The target is the bacterial plasmid maintenance system antidote protein of the XRE family.

Target sequence: MTRITTHPGEILKEEFMVPYELSASKLSGYLGVPLSRITEIVREKRGVSADTAIRLAKFFGTTPEFWTNLQARHDFSKIQAEKKTELQRIPTCQEVGACMVS

Starting minibinder sequence: MEKWEIELGLIPLEFVKTLLELAEDKELLRKKSKEKRKEFTEKVRKVFSENGVSEKEIERYIKHPDRPLFQYGVEVRELLKKLQ

Co-folded model of the target and the binder:
Amino acid sequence: MTRITTHPGEILKEEFMVPYELSASKLSGYLGVPLSRITEIVREKRGVSADTAIRLAKFFGTTPEFWTNLQARHDFSKIQAEKKTELQRIPTCQEVGACMVS
Amino acid sequence: MEKWEIELGLIPLEFVKTLLELAEDKELLRKKSKEKRKEFTEKVRKVFSENGVSEKEIERYIKHPDRPLFQYGVEVRELLKKLQ
């Protein structure tokens, strides 16, 4: 069973913005980014870039890696769910004889 | 850093790790995150209270966005890296 993990936008909205009563407008102002960047992340239409991860980490006191790990896990889970058959067809280096020294 | 400050900083790191683990399953995250946040908050309050911090100051630290609750966790993590 393949599961798509939680988008970092849901974590940002439900675990950081809601408990601290932060609107996207206020947060984007504090972070120095366009409002649309925050609203698109919260709506799960945009991922958290390294730039955004660093700003969120500074503001909320997390590490940048907290945000980039959430994003990477989500991206991997999405691709693994959507392209399972295609990915299963990829041979290993050894299966095609490319990583063996003879 | 004093011992209790290290203890305080470890709590946010545990909570962040818990969120990352719960995020593997959206339904589990949505069911458990409030409970875990409550547990995290009570641990933080306990450490502050045991070390003489007033309830008014504790509430300001926990709820004010310009001093995020996780800041101690970041500082403790960096300190622990230096000690290894």
């Amino acid at each position: 069973m393949t599961r798509i993990t939680t988008h970092p936008g849901e974590i940002l909205k439900e675990e950081f913005m809601v408990p601290y009563e932060l609107s996207a407008s206020k947060l984007s102002g504090y972070l120095g980014v366009p409002l649309s960047r925050i609203t698109e992340i919260v709506r799960e239409k945009r991922g958290v870039s390294a730039d955004t991860a660093i700003r969120l980490a500074k503001f909320f006191g997390t590490t940048p890696e907290f945000w980039t790990n959430l994003q990477a896990r989500h991206d991997f889970s999405k691709i693994q769910a959507e392209k399972k058959t295609e990915l299963q067809r990829i041979p290993t280096c050894q299966e095609v004889g490319a990583c063996m020294v003879s | 850093m004093e011992k209790w400050e290290i203890e305080l900083g470890l709590i946010p790191l545990e909570f962040v790790k818990t969120l990352l683990e719960l995020a593997e399953d959206k339904e589990l995250l949505r069911k458990k995150s409030k409970e875990k946040r409550k547990e995290f908050t009570e641990k933080v309050r306990k450490v502050f209270s045991e070390n003489g911090v007033s309830e008014k100051e504790i509430e300001r630290y926990i709820k004010h966005p310009d001093r995020p609750l996780f800041q101690y966790g970041v500082e403790v993590r960096e300190l622990l890296k230096k000690l290894q």

All structures and outcomes here are computed predictions, and none has been checked by experiment.

## Variant 1: L19V and R77A

Problem: The starting binder is our working design. Can you say whether mutating it with L19V and R77A raises predicted binding?

Solution: It doesn't; predicted binding falls sharply. Binder L19 rests against target E15, F16 and F66, and binder R77 against target T63. Both replacements are shorter and may leave gaps, but the variant cannot be placed reliably on the target, and neither mutation can be blamed alone. We keep neither.

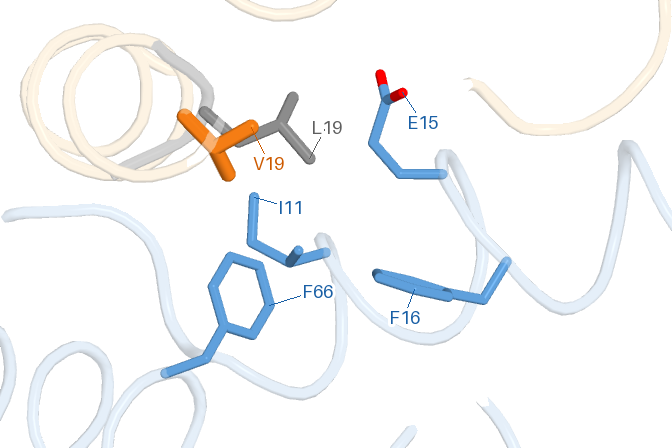
Binder L19V is shown by target I11, E15, F16 and F66, with the old side chain gray, the new one orange and target residues blue. The close-ups each come from a single predicted structure, whose polar contacts are dashed; the text counts only contacts that most of the models share.

## Variant 2: L20S and R77L

Problem: Would L20S with R77L be expected to mature affinity?

Solution: No, predicted affinity erodes badly, and the pair is dropped. Serine removes most of the nonpolar surface that binder L20 offers target L70 and R73, while leucine replaces the long, charged side chain beside target T63. No dependable binding arrangement emerges to show which change matters.

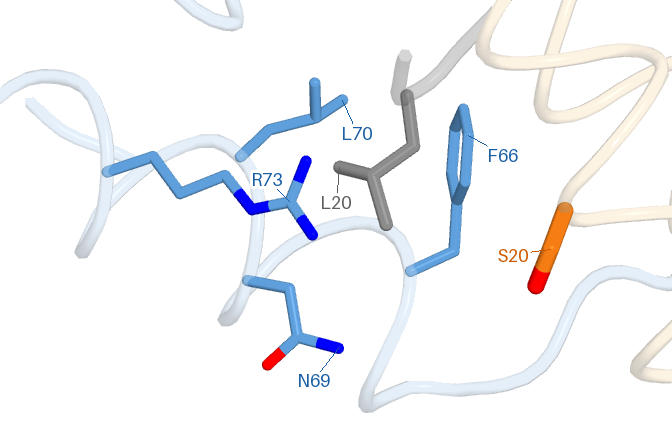
Binder L20S is overlaid on the working design's pose, near target F66, L70 and R73.

## Variant 3: L19E and E24D

Problem: If L19E and E24D went into the binder, would the modelled complex be more or less stable?

Solution: Far less stable, by prediction, so both are left out. L19E puts a charge where leucine meets target F16 and F66, and E24D shortens the acid that forms a salt bridge with target R73. Either could be costly, though the new geometry is uncertain.

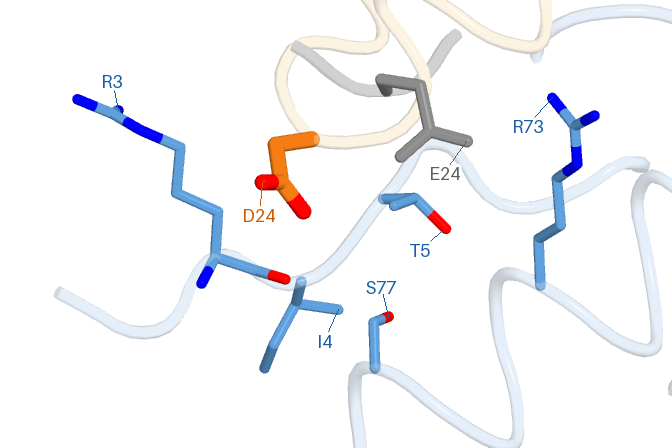
Binder E24D is overlaid on the working design's pose, near target R3, T5 and R73.

## Variant 4: E21K and R30T

Problem: Do E21K and R30T bring about stronger predicted binding than the working design's?

Solution: No, predicted binding weakens greatly. Binder E21 has no consistent partner on the target, whereas binder R30 forms a salt bridge with target E10. Losing that charge pair is a plausible cause, but the variant has no trustworthy placement, and E21K may contribute. Neither is kept.

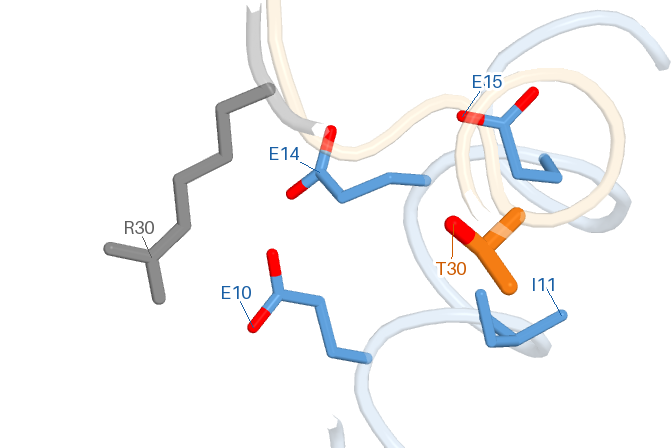
Binder R30T is superposed on the working design's pose, beside target E10, I11, E14 and E15.

## Variant 5: R37N

Problem: Can you say whether R37N raises predicted binding?

Solution: It doesn't; it lowers predicted binding steeply. Binder R37 pairs with the charge of target E15, hydrogen-bonds to its backbone and lies against target P19. The new contacts are uncertain, but short, neutral asparagine probably cannot cover all these roles. Arginine stays.

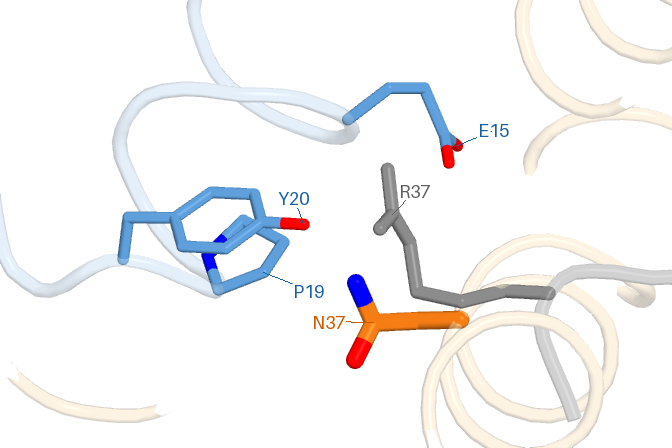
Binder R37N is shown with target E15, P19 and Y20.

## Variant 6: A23M

Problem: Would A23M be predicted to be an affinity-maturing change?

Solution: No, it severely erodes predicted affinity. Binder A23 hydrogen-bonds through its backbone to target T6, so the chains approach closely here. Methionine may be too bulky for that approach, although there is no reliable structure to confirm it. Alanine stays.

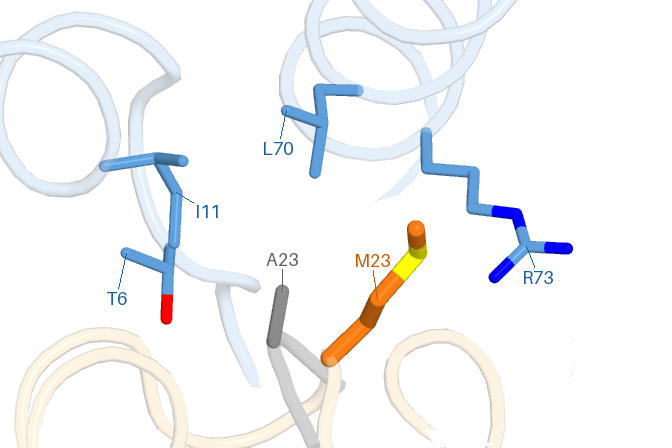
Binder A23M is overlaid on the working design's pose, among target T6, I11, L70 and R73.

## Variant 7: L19R and L20F

Problem: With L19R and L20F in the binder, would the modelled complex be more or less stable?

Solution: Much less stable in the model, and we discard both. Arginine brings charge to the position facing target F16 and F66, and phenylalanine adds bulk near target L70 and R73. Burying a charge is a likely penalty, but the placement is unresolved and the effects cannot be separated.

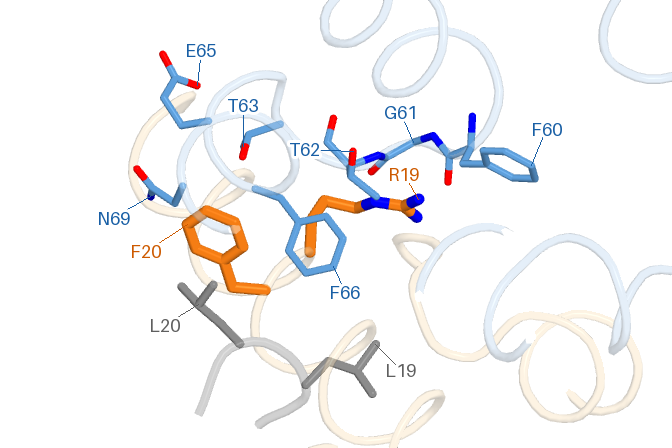
Binder L19R and L20F are superposed on the working design's pose, with target F60, T62, F66 and N69.

## Variant 8: S33H and R37H

Problem: Do S33H and R37H give stronger predicted binding than the working design?

Solution: No, predicted binding is far weaker. Binder S33 and R37 both hydrogen-bond to target E15. Histidine is bulkier than serine, shorter than arginine and mostly uncharged, so it probably serves this acid poorly. The variant finds no convincing fit and is set aside.

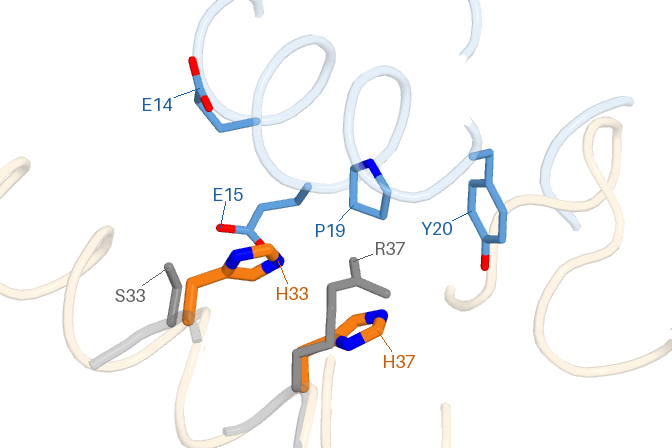
Binder S33H and R37H are overlaid on the working design's pose, near target E14, E15, P19 and Y20.

## Variant 9: L20T

Problem: Can you say whether L20T raises predicted binding?

Solution: It doesn't; predicted binding is about flat. Binder L20 lies against target L70 and R73, while threonine only grazes target F66 and L70. The leucine's packing thus seems dispensable, which casts some suspicion on R77L in variant 2, though serine and threonine need not behave alike. The working design keeps L20.

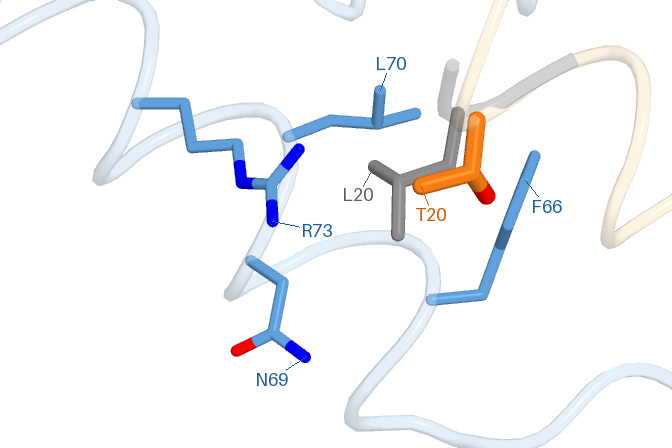
Binder L20T is shown with target F66, N69, L70 and R73.

## Variant 10: P12Y and L29Y

Problem: Would P12Y with L29Y be expected to mature affinity?

Solution: Yes, predicted affinity rises greatly. Binder P12 makes no lasting contact, but Y12 leans on target F60 and hydrogen-bonds to its backbone. Binder Y29 keeps leucine's contacts with target T6 and I11, extends to E10 and E15, and hydrogen-bonds to E15, which binder S33 ceases to do. Binder K26 trades packing against target T5 for a backbone hydrogen bond with target I4.

A ring tipped with a hydroxyl plausibly suits both of these partly polar sites, though we cannot divide the credit. Both tyrosines enter the working design.

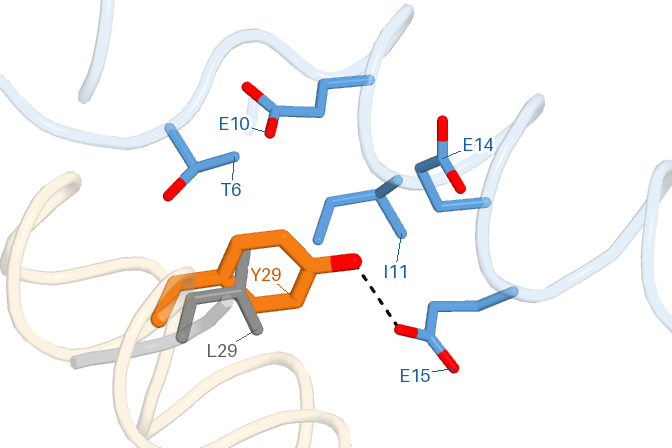
Binder L29Y is shown with target T6, E10, I11, E14 and E15.

## Variant 11: L20D

Problem: If L20D went into the binder, would the modelled complex be more or less stable?

Solution: About equally stable, as computed. Binder L20 now touches target F66, L70 and R73. Aspartate retains the F66 contact and engages R73 through a salt bridge and a backbone hydrogen bond, but binder E24 loses its own bridge to that arginine. One charge pair seems to replace another, and we keep leucine.

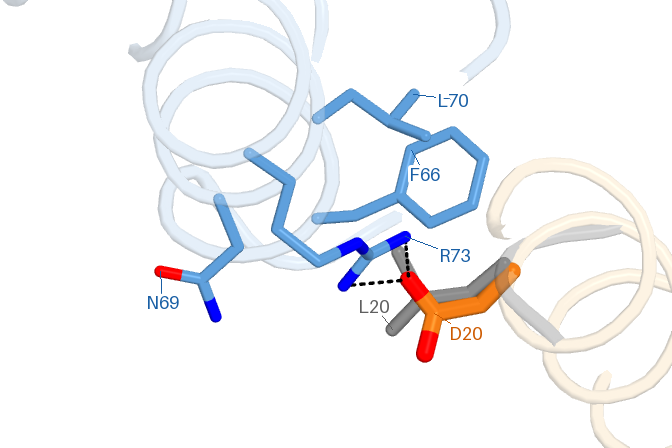
Binder L20D is shown beside target F66, N69, L70 and R73.

## Variant 12: H64S

Problem: Does H64S bring about stronger predicted binding than the working design's?

Solution: No; predicted binding roughly matches it. Binder H64 sits in a loop without a regular target partner, and serine merely brushes target Y20. Little appears to be gained or lost, and histidine remains.

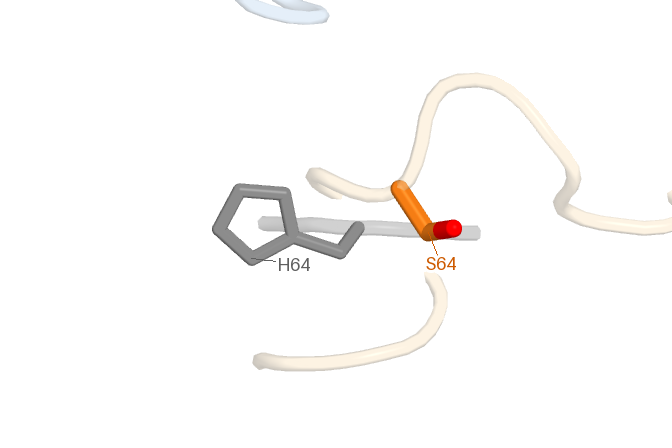
Binder H64S is shown with the earlier binder overlaid on the new pose and no target residue near enough to draw.

## Variant 13: L19A and K26A

Problem: Can you say whether L19A with K26A raises predicted binding?

Solution: It doesn't; predicted binding drops a long way. Binder A19 no longer reaches target F16 and F66, and only skims I11 and E15. Binder A26 keeps the backbone bond to target I4 but loses the packing there. Although binder F15 picks up target E15, binder L20 leaves target R73, and binder R37 loses target P19 and the E15 backbone. A gap beside the aromatic rings may unsettle the interface, though K26A could share the blame. Both are rejected.

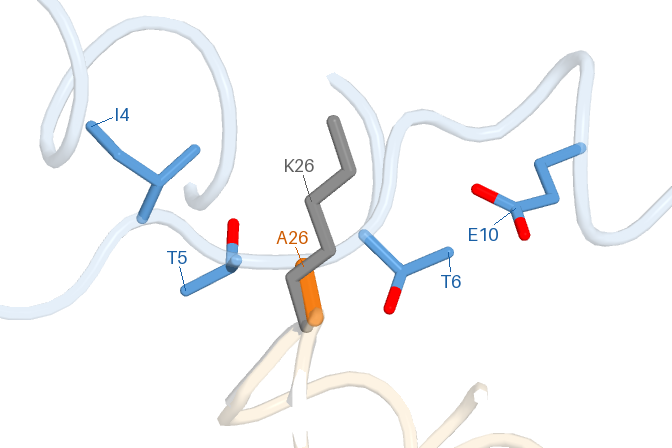
Binder K26A is shown with target I4, T5, T6 and E10.

## Variant 14: E24D and Y29K

Problem: Would E24D with Y29K count as affinity-maturing in the model?

Solution: No, predicted affinity erodes. Binder D24 preserves the packing and salt bridge with target R73. Binder K29 still touches target T6 and I11 and bridges to E10 and E14, but gives up tyrosine's hold on E15, to which binder S33 bonds again. Binder R30 loses its bridge to target E10, and binder K26 swaps its backbone bond with target I4 for packing against T5. The contacts point toward the lost tyrosine without proving it responsible. Neither mutation is kept.

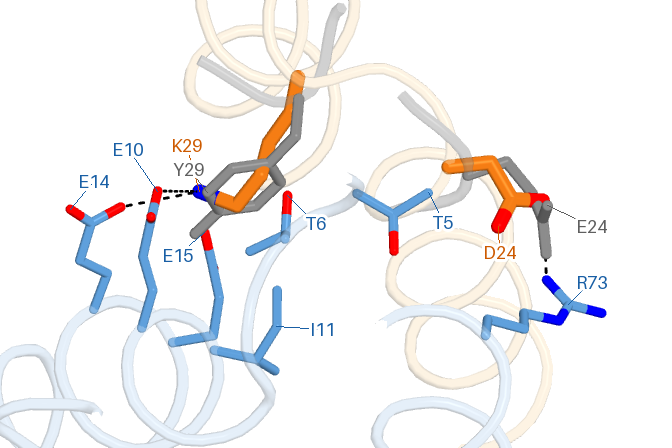
Binder Y29K and E24D are shown with target T6, E10, I11, E14, E15 and R73.

## Variant 15: I62L and R67S

Problem: With I62L and R67S in the binder, would the modelled complex be more or less stable?

Solution: More stable, by prediction. Neither original residue holds a steady contact. Now binder L62, in helix 3, lightly touches target P19 and Y20, while in the binder's loop S67 settles against target Y20 and P65 gains contact with target L22. A smaller residue at 67 may let the loop sit closer, but neither mutation is tested alone. Both join the working design.

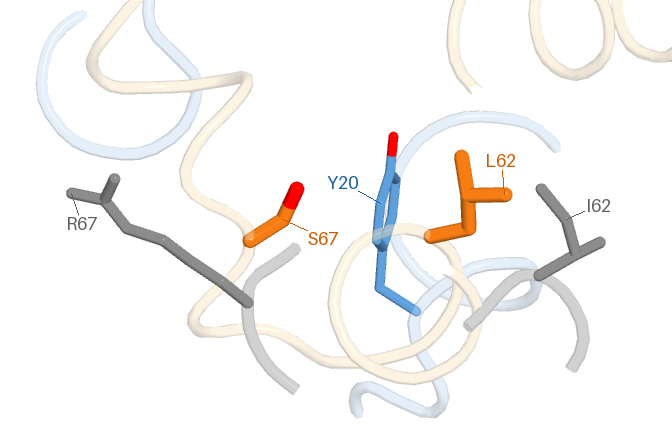
Binder R67S and I62L are shown with target Y20.

## Variant 16: F70L and V74A

Problem: Do F70L and V74A produce stronger predicted binding than the working design's?

Solution: No, predicted binding weakens. In helix 4, binder F70 spans target Y20 and F60, whereas leucine reaches only Y20. Binder V74 covers target G61, which alanine scarcely meets. Both changes thin the nonpolar packing, probably explaining their joint cost, so F70 and V74 stay.

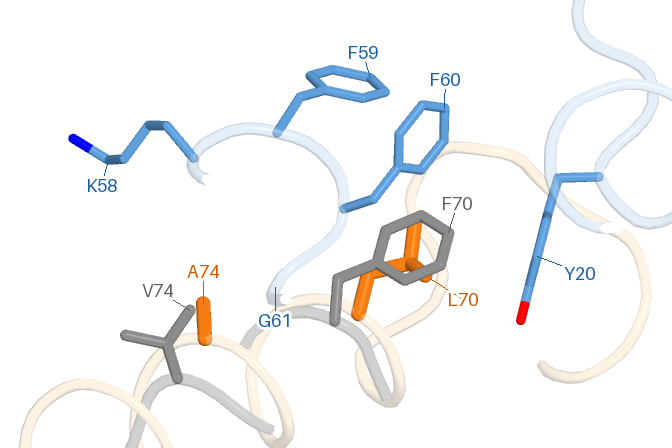
Binder F70L and V74A are shown with target Y20, F59, F60 and G61.

## Variant 17: L13Y and A23I

Problem: Can you say whether L13Y with A23I raises predicted binding?

Solution: It doesn't; predicted binding is much lower. Binder Y13 loses leucine's faint contact with target G61. Binder I23 keeps the hydrogen bonds to target T6 and adds packing against T6, I11 and L70, but the whole binder shifts. Its R30 gains contacts with target E10 and E44, while its Y12 loses the bond to target F60 and its V16 leaves target T62 and F66. Bulk at 23 may lever helix 1 away, though L13Y could contribute. We keep neither.

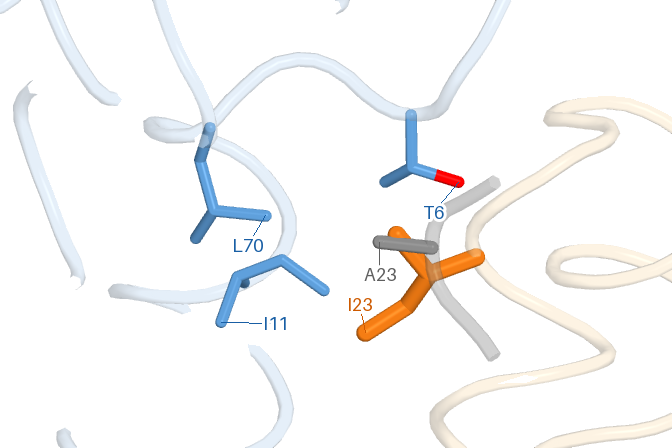
Binder A23I is shown with target T6, I11 and L70.

## Variant 18: V16L

Problem: Would V16L be expected to mature affinity?

Solution: Yes, it improves predicted affinity. Binder V16 contacts target T62 and F66, and the longer leucine also reaches target F16. Filling this aromatic patch apparently outweighs the loss of binder L20's packing against target R73 and binder R77's hydrogen bond to the backbone of target T62. L16 enters the working design.

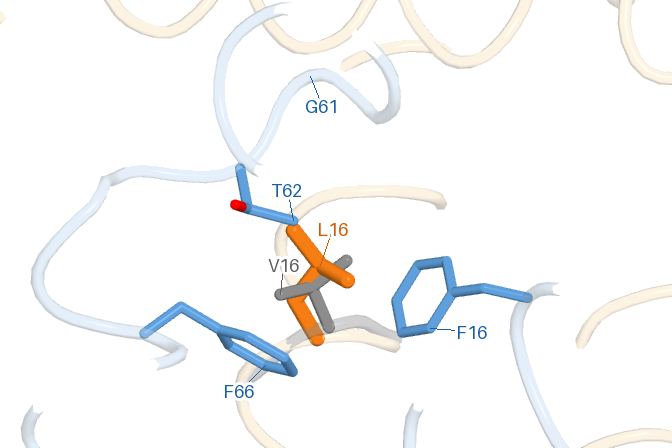
Binder V16L is shown with target F16, G61, T62 and F66.

## Variant 19: A23L and H64F

Problem: If A23L and H64F went into the binder, would the modelled complex be more or less stable?

Solution: Far less stable, as computed. Binder L23 meets target I11 and L70 and bonds through its backbone to target R73, but forfeits the hydrogen bonds to target T6. Binder F64, where histidine only grazes the surface, lies against target Y20, L22, K26 and Y30 and forms a backbone bond with Y20. Binder Y12 and K63 gain contacts too. Yet binder L19 leaves target F16 and F66, and binder D25 stops packing against target R3. Crowding at 23 would fit the A23M result, though H64F is not cleared. Both are discarded.

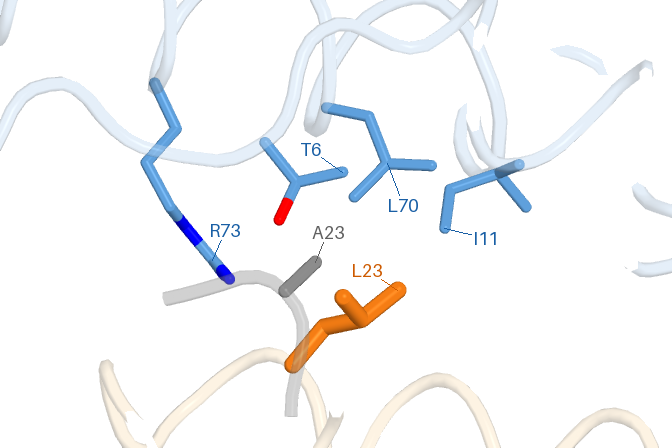
Binder A23L is shown with target T6, I11, L70 and R73.

## What this target wants

The best design of the series carries P12Y, V16L, L29Y, I62L and R67S, and is predicted to bind far better than the start.

Final sequence: MEKWEIELGLIYLEFLKTLLELAEDKELYRKKSKEKRKEFTEKVRKVFSENGVSEKEIERYLKHPDSPLFQYGVEVRELLKKLQ

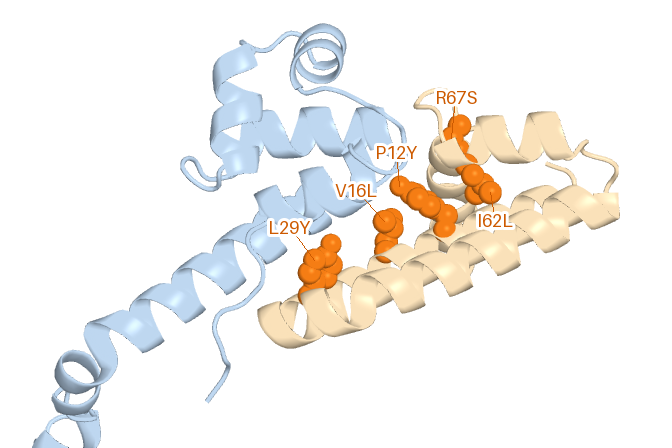
The final complex is shown with the target pale blue, the binder pale orange and side chains that differ from the start as orange spheres.

The predictions favor leucines at binder positions 16 and 19, against target F16 and F66, and a small alanine at 23, where the backbone bonds to target T6. Facing the target's acidic E10 and E15, they favor arginine at 37 and probably at 30. Single mutations support the choices at 16, 23 and 37; the other preferences rest on paired changes.

Those pairs favor binder Y12 beside target F60, binder Y29 beside target I11 and E15, and binder L62 with S67 near target Y20. They also support keeping binder F70, V74 and R77 along the target stretch from F60 to T63. Binder position 20 tolerates threonine or aspartate, and 64 tolerates serine.

The predictions argue against shrinking or charging binder position 19, enlarging 23, replacing the arginine at 37, or trimming 70 and 74 together. Added contacts appear to help most when they leave the central nonpolar packing and the backbone bonds to target T6 intact.